The starting design was an 87-residue minibinder directed at the flagellar protein FliT from Hydrogenovibrio. All structures and changes in binding described here were computed, and none was measured experimentally.

Target sequence: MLDLSLEQTKLNLLAHSKNMVNAAESLQWQQLTELDNRWHFMLEKAVEEYGEDLSGIAEQILEDNEKIAKSLQKAQQEIALEMQQDTHIAASIKEYLK

Starting design: MKKKKKKKKKKKETVREIFEELSKNDTRPIKKFLEFLAEFAQELIESLEEIKKLPKTEEGKKIFEEYQKFVNKKLKTLLKMIKELEE

Modelled complex:
């Protein structure tokens, strides 16, 4: 759906990007996936229709993508830290087995 | 003296180049996260193989059962996240 003016297309892209940031920061995995699946079609269609006229929002979209990446990296670190105890436990068990 | 603003090599990336990079599977954050979850689930499964080497004493069996319960709980959480991310 788009066919919208350039300005409305910019606002739609920014809103979708922000919804993705919010989903990532709230750990709403299914919502994030649904948004991400639509995202690449929206980006492709927008650039096909407006090209470089979208340059005014590109920086914000990159910043939002970085926020998503950082949020997911934080989740990875928390998962890995939690599992570090399990690895330590396994190593202690191996020591005990001597 | 000037503080460089980091925009990684960028100077002149076109909007098309930026949007194409955002869409690549190997750069999309959610796909990297999914790969991490799958790799970590495999590591947990491998850790269970290591503790199968515990002596078959009552203490060894108790340790194995408690660790197995813990790993199974974490695997259930990881697999649920993977399913939600694979849609």
């Amino acid at each position: 759906m788009l066919d919208l003016s350039l300005e409305q297309t910019k606002l739609n892209l920014l809103a979708h990007s922000k919804n993705m940031v919010n989903a990532a920061e709230s750990l709403q995995w299914q919502q994030l996936t649904e948004l991400d699946n639509r995202w690449h079609f929206m980006l492709e269609k927008a650039v096909e229709e407006y090209g470089e006229d979208l340059s005014g929002i590109a920086e914000q979209i990159l910043e939002d993508n970085e926020k998503i990446a950082k949020s997911l990296q934080k989740a990875q670190q928390e998962i890995a830290l939690e599992m570090q105890q399990d690895t330590h436990i396994a190593a202690s068990i191996k020591e005990y087995l001597k | 003296m000037k503080k460089k603003k980091k925009k990684k090599k960028k100077k002149k990336e076109t909007v098309r180049e930026i949007f194409e990079e955002l869409s690549k599977n190997d750069t999309r954050p959610i796909k990297k996260f999914l790969e991490f979850l799958a790799e970590f689930a495999q590591e947990l499964i491998e850790s269970l193989e290591e503790i199968k080497k515990l002596p078959k004493t009552e203490e060894g069996k108790k340790i194995f059962e408690e660790y197995q319960k813990f790993v199974n709980k974490k695997l259930k959480t990881l697999l649920k996240m993977i399913k939600e991310l694979e849609e």

The binder had a lysine-rich leader followed by two helices, which lay along a largely helical target surface. Early in the first helix, binder V15, I18, F19 and L22 met a hydrophobic patch that included target L43, L54, I61 and L62. Further on, binder R28 and I30 faced target D36, and binder F33 sat among target W29, L72, A75, Q76 and I79. The rest of this helix followed the target's C-terminal stretch as far as L97. The second helix ran back alongside it, pairing binder K74 with target E82 and ending near target W29 and T33.

## Variant 1: I30R

I30R was predicted to be advantageous. The isoleucine had rested against target L32, T33 and D36. Arginine kept those contacts and added a salt bridge to D36 and a hydrogen bond to target N37, although binder L85 lost a backbone hydrogen bond to T33. The site probably suited a side chain with an aliphatic stem for packing and a charged tip for the polar residues nearby. This variant became the running best.

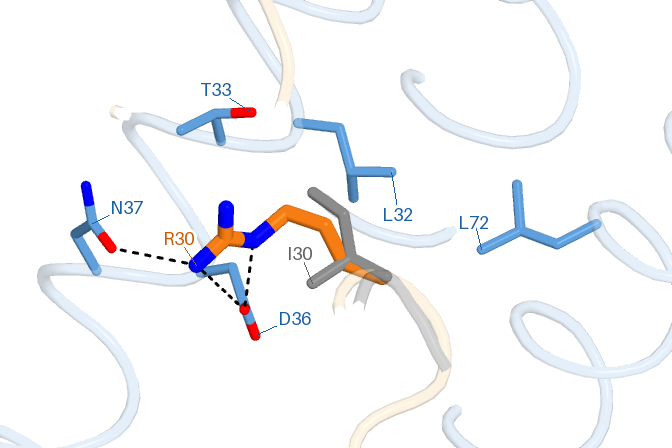
I30R beside target L32, T33, D36, N37 and L72, with the old side chain in gray, the new one in orange and target residues in blue. Each close-up shows one of several predicted models, with close polar atoms joined by dashes; the description keeps to bonds found in a majority of the models.

## Variant 2: V15I/F40V/Y67F

Predicted affinity rose with V15I/F40V/Y67F. Binder I15 kept the valine's contacts with target E52, L54 and S55, and the smaller V40 still reached target I79 and M83. Where Y67 had met only target I89, F67 also met A90 and I93. Removing the hydroxyl may have let the ring settle into this nonpolar patch, but no substitution was tested alone. All three were carried forward.

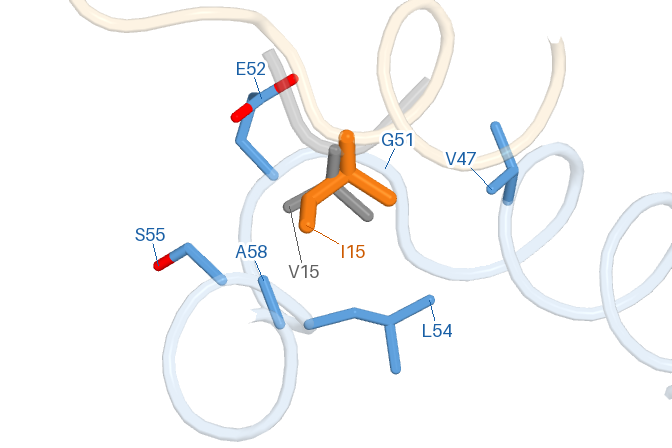
V15I with target V47, G51, E52, L54, S55 and A58.

## Variant 3: K74H

K74H underperformed the running best in silico. The lysine had formed salt bridges with target E82 and D86. Histidine, shorter and mostly uncharged, hydrogen-bonded to D86 and touched target M83 but made neither bridge. Lost charge pairing on this acidic face was the likely cost, and K74 was retained.

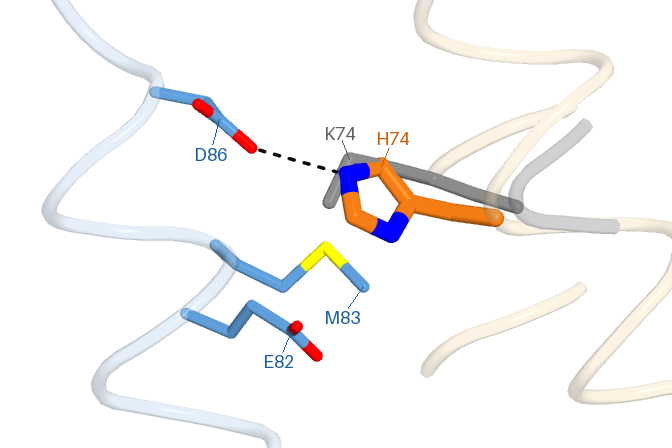
K74H with target E82, M83 and D86.

## Variant 4: L37M/K52E/K74H

L37M/K52E/K74H was predicted to be severely damaging. Binder L37 had only grazed target I79, K52 had had no consistent partner, and K74 had bridged to target E82 and D86. The variant could not be placed reliably on the target, so its new contacts were unknown. The drop exceeded that for K74H alone, suggesting that at least one of the other substitutions contributed. None was kept.

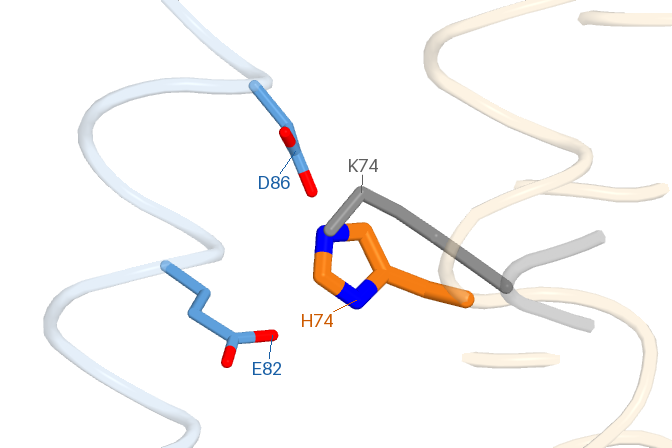
K74H near target E82 and D86, with the variant superimposed on the earlier design's pose.

## Variant 5: I51L

I51L was tolerated in the predictions. Leucine lay against target A90, I93 and K94 just as isoleucine had, while binder F70 lost contact with target I89. The site appeared to accept either branching pattern in a hydrophobic side chain of this size. With no clear gain, I51 stayed.

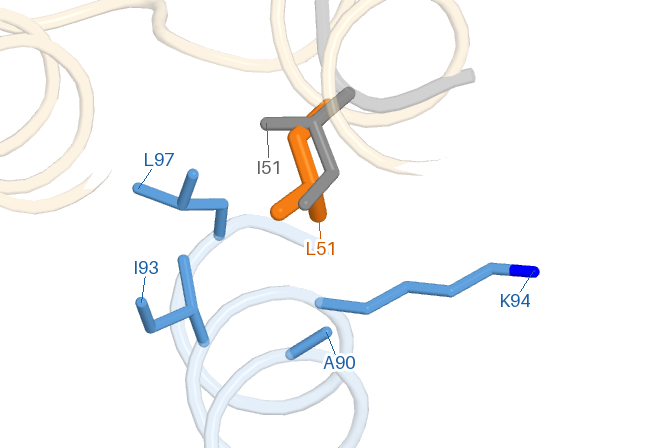
I51L with target A90, I93, K94 and L97.

## Variant 6: T14Y/F19I/V40M

With T14Y/F19I/V40M, predicted affinity fell sharply. Binder F19 had spanned target L43, V47 and I61, whereas I19 reached only V47. M40 kept target M83 but lost I79, and Y14 exchanged a marginal contact with target E52 for marginal ones with E59 and L62. Binder I15 also lost its backbone hydrogen bond to E52. An underfilled hydrophobic patch at position 19 was a plausible cause, though it could not be separated from the other changes. The variant was dropped.

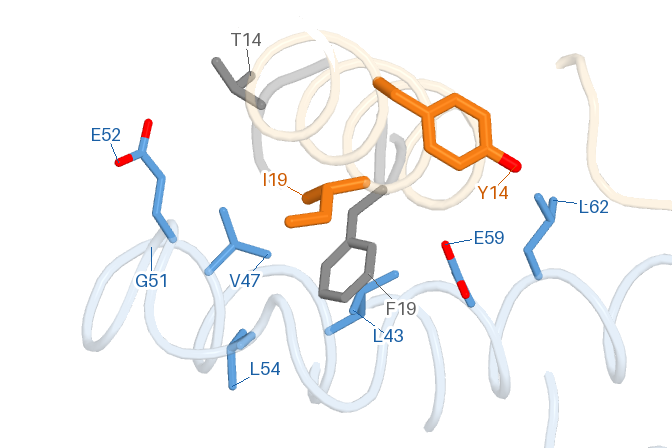
F19I and T14Y with target L43, V47, G51, E52, L54, E59 and L62.

## Variant 7: S23A/F33V/I63L

S23A/F33V/I63L fell far below the running best in silico. Binder S23 had hydrogen-bonded to target H40, I63 had contacted target I93 and Y96, and F33 had filled the space among target W29, L72, A75, Q76 and I79. No dependable bound arrangement emerged for the variant. Valine could hardly occupy the volume of that ring, making F33V the leading suspect, but the cause was not isolated. None of the three was adopted.

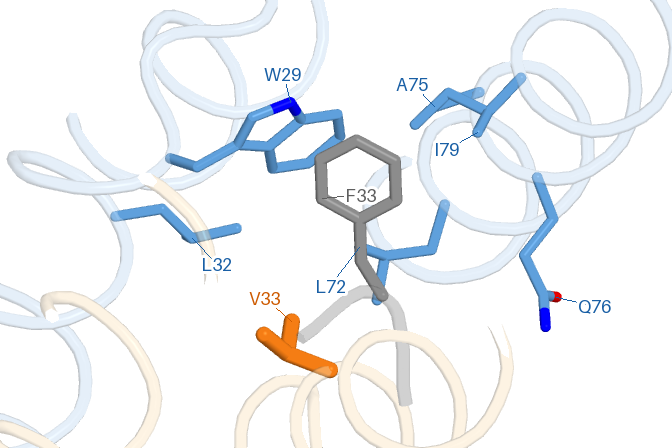
F33V with target W29, L32, L72, A75, Q76 and I79.

## Variant 8: S23H/P29Q/S47I

S23H/P29Q/S47I outperformed the running best in silico. Binder I47 made a nonpolar contact with target A90, which serine had only brushed. H23 stayed against target H40 without the serine's hydrogen bond, and Q29 kept the proline's contact with target A69 but not I68. Binder R28 lost its bonds to target D36 and H40, and binder D26 came near the like-charged D36. Better packing at position 47 or removal of a proline from the helix may have outweighed these costs. All three substitutions entered the running best.

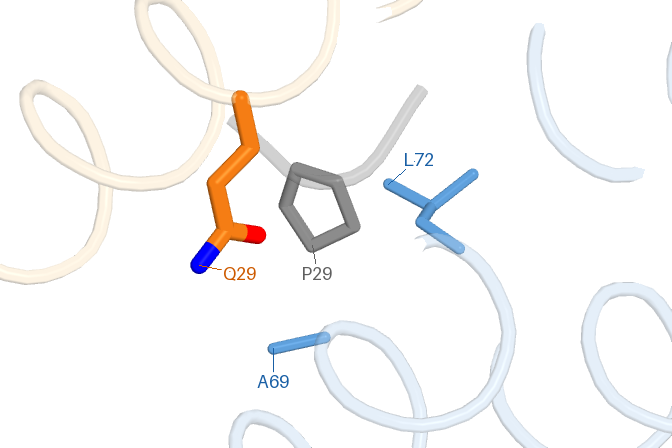
P29Q near target A69 and L72, with the old binder superimposed on the new pose.

## Variant 9: I51L/K74H/T77R

Predicted affinity was essentially unchanged by I51L/K74H/T77R. Binder L51 preserved the isoleucine's contacts, and H74 again replaced the lysine's salt bridges with a hydrogen bond to target D86. Position 77, which had lacked a partner as threonine, now bridged to target E82 through arginine. This may have offset the loss at position 74, but the running best did not change.

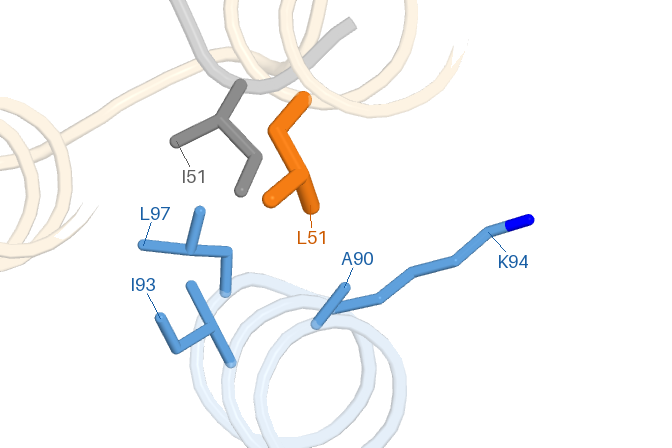
I51L with target A90, I93, K94 and L97.

## Variant 10: L37M/K74H/T77R

A large fall in predicted affinity followed L37M/K74H/T77R. Binder M37 pressed more closely on target I79 than leucine had, H74 made a hydrogen bond to target E82 in place of the lysine's bridges, and R77 again paired with E82. Elsewhere, binder F33 lost target W29, and binder E50 lost its salt bridge to target K94. Comparison with variant 9 pointed to L37M, perhaps through a disturbance of neighboring packing, although I51L was also absent. The variant was set aside.

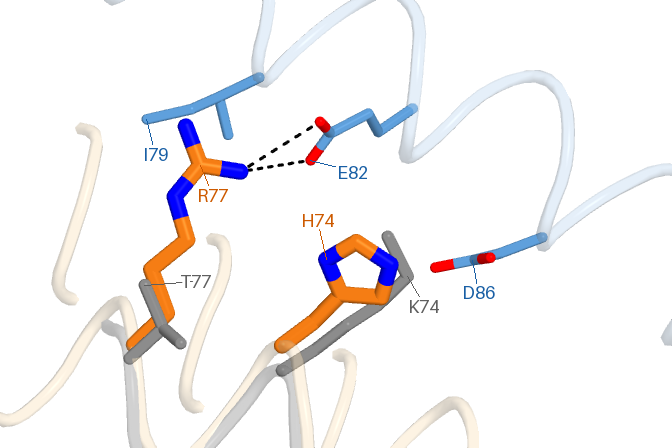
K74H and T77R with target I79, E82 and D86.

## Variant 11: K74H/T77R/E87Q

K74H/T77R/E87Q was predicted to be damaging. Binder R77 bridged to target E82, but H74 made only glancing contact with target E82 and M83. Q87 lacked the backbone hydrogen bond that E87 had made with target N37, and the bridge from binder E50 to target K94 was lost. Arginine at position 77 thus did not reliably make up for the missing lysine, and the running best stood.

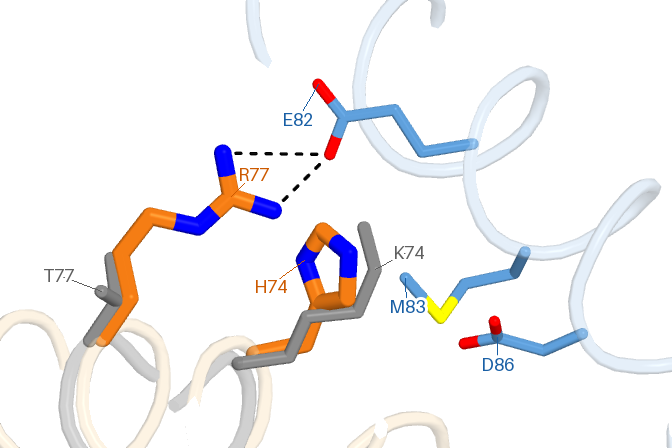
K74H and T77R with target E82, M83 and D86.

## Variant 12: I18F/T77R/E86S

I18F/T77R/E86S was neutral in silico. Binder F18 added target A58 to the isoleucine's contact with L62. With K74 present, R77 only skimmed target E82, and position 86 had no lasting partner as either glutamate or serine. Binder F33 lost contact with target W29. The larger ring at position 18 appeared to fit without a net benefit, and nothing was carried forward.

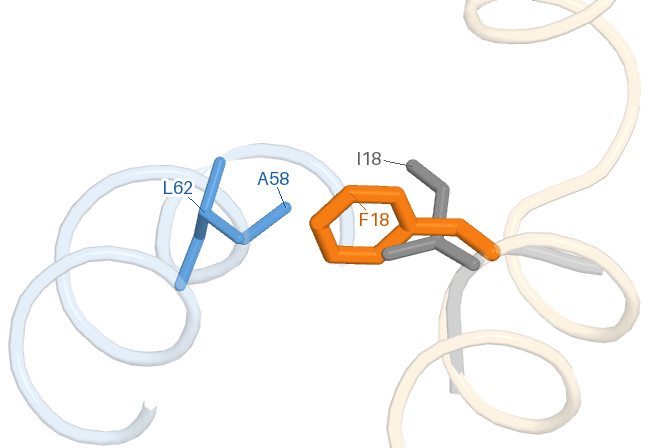
I18F with target A58 and L62.

## Variant 13: R30K/I63Y/L78E

Predicted affinity fell with R30K/I63Y/L78E. Binder R30 had hydrogen-bonded to target T33 and bridged to D36, whereas K30 merely grazed T33. Y63 lost the isoleucine's contacts with target I93 and Y96, and binder I51 lost target A90 and I93. Position 78 remained marginal to target I79. Positive charge alone seemed insufficient to preserve the bonds at position 30, but the lost C-terminal packing could equally explain the result. The variant was not kept.

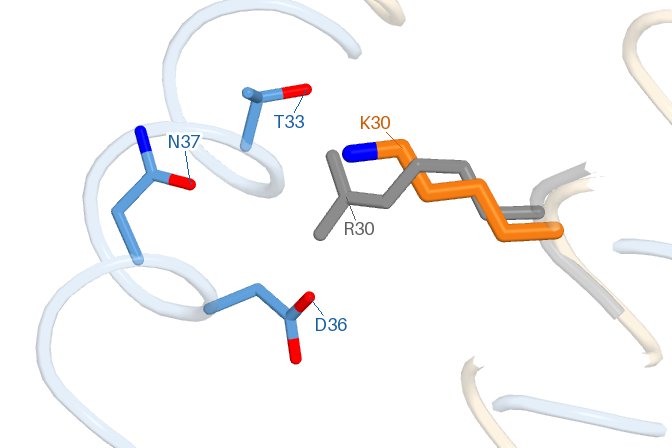
R30K with target T33, D36 and N37.

## Variant 14: L75I

L75I made no appreciable difference in silico. Neither side chain made sustained contact with the target, although binder L78 gained a contact with target I79. This was consistent with a conservative change outside the interface, and L75 remained.

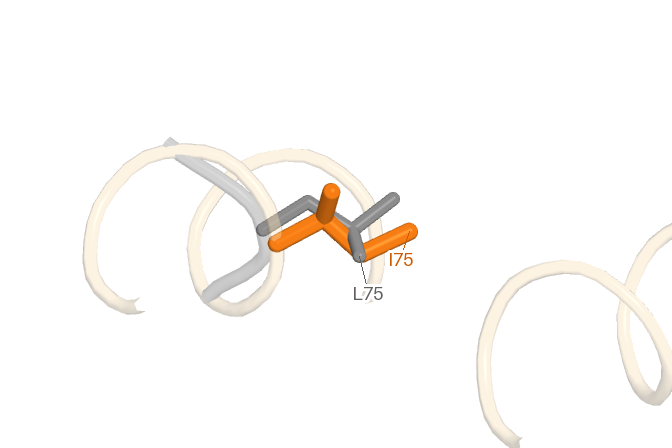
L75I, with no target residue close enough to be drawn.

## Variant 15: P55A

P55A was predicted to be tolerated. The proline, in the loop between the binder's helices, had leaned on target L97, which alanine scarcely reached. Binder Q29 gained a hydrogen bond to the backbone of target A69. The loop contact probably contributed little, and the running best kept P55.

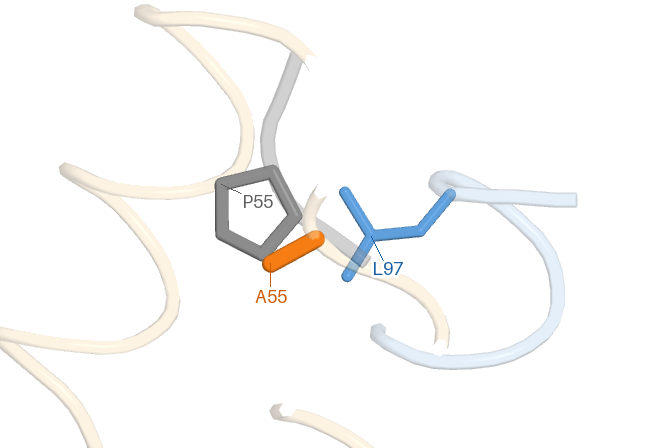
P55A with target L97.

## Variant 16: K7E/H23G/I51L

Predicted affinity held steady with K7E/H23G/I51L. Binder position 7 stayed clear of the target with either charge, and L51 again matched isoleucine. G23 gave up most of the histidine's contact with target H40, while binder F19 gained target L54 and A58, and binder L22 gained target W39. The histidine therefore seemed dispensable, possibly because its neighbors adjusted. The running best was unchanged.

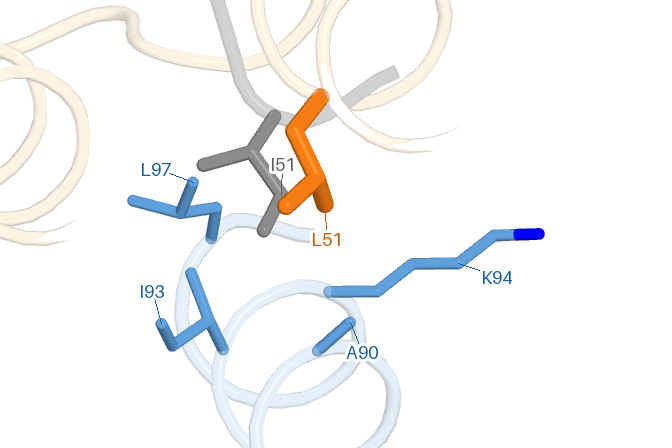
I51L with target A90, I93, K94 and L97.

## Variant 17: E50D/P55E/E59D

E50D/P55E/E59D performed on a par with the running best in silico. Binder D50 preserved the glutamate's salt bridge to target K94 despite being shorter. E55 lost the proline's contact with target L97, and D59 lost the glutamate's hydrogen bond to target Y96. Both contacts appeared peripheral, and the substitutions were not adopted.

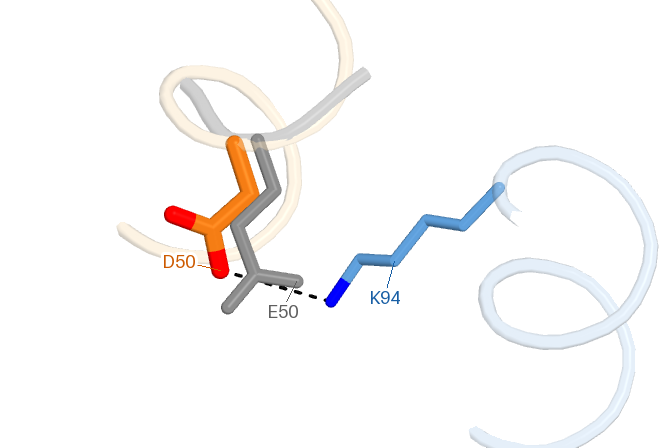
E50D with target K94.

## Final design and target preferences

The best design overall was variant 8, which carried V15I/S23H/P29Q/I30R/F40V/S47I/Y67F. It far outperformed the starting design in silico, and its interface was predicted with confidence.

Final design: MKKKKKKKKKKKETIREIFEELHKNDTRQRKKFLEFLAEVAQELIEILEEIKKLPKTEEGKKIFEEFQKFVNKKLKTLLKMIKELEE

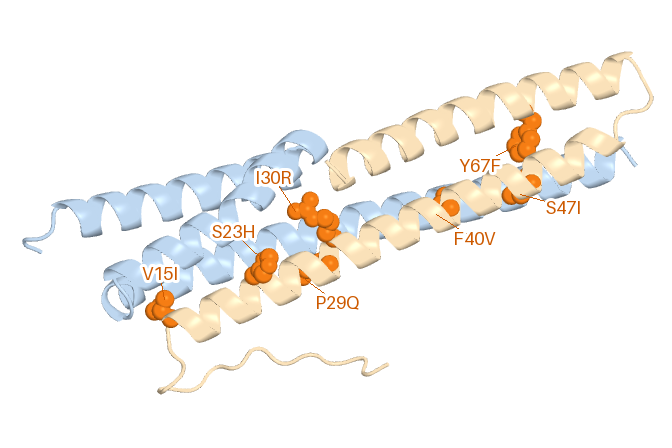
The final complex, with the target in pale blue, the binder in pale orange and side chains that differ from the start as orange spheres.

The predictions favored a long hydrophobic interface supported by well-placed charges. Large aromatic side chains occupied binder position 19, against target L43, V47 and I61, and position 33, against target W29, L72, A75 and Q76. Aliphatic residues suited positions 15 and 40, facing target L54 and I79/M83 respectively. Nonpolar residues at binder positions 47, 51, 63 and 67 covered target I89, A90, I93 and Y96. Most of these preferences were inferred from combined substitutions.

The clearest evidence, from single substitutions, favored arginine at binder position 30 opposite target D36 and lysine at position 74 opposite target E82 and D86. Either acidic residue at position 50 could pair with target K94, and binder positions 7, 18, 23, 55, 59, 75 and 86 accepted change in the combinations tried. The predictions argued against replacing K74 with histidine. Less directly, they disfavored shrinking F19 or F33, placing methionine at position 37, and substitutions that stripped packing from target A90 and I93.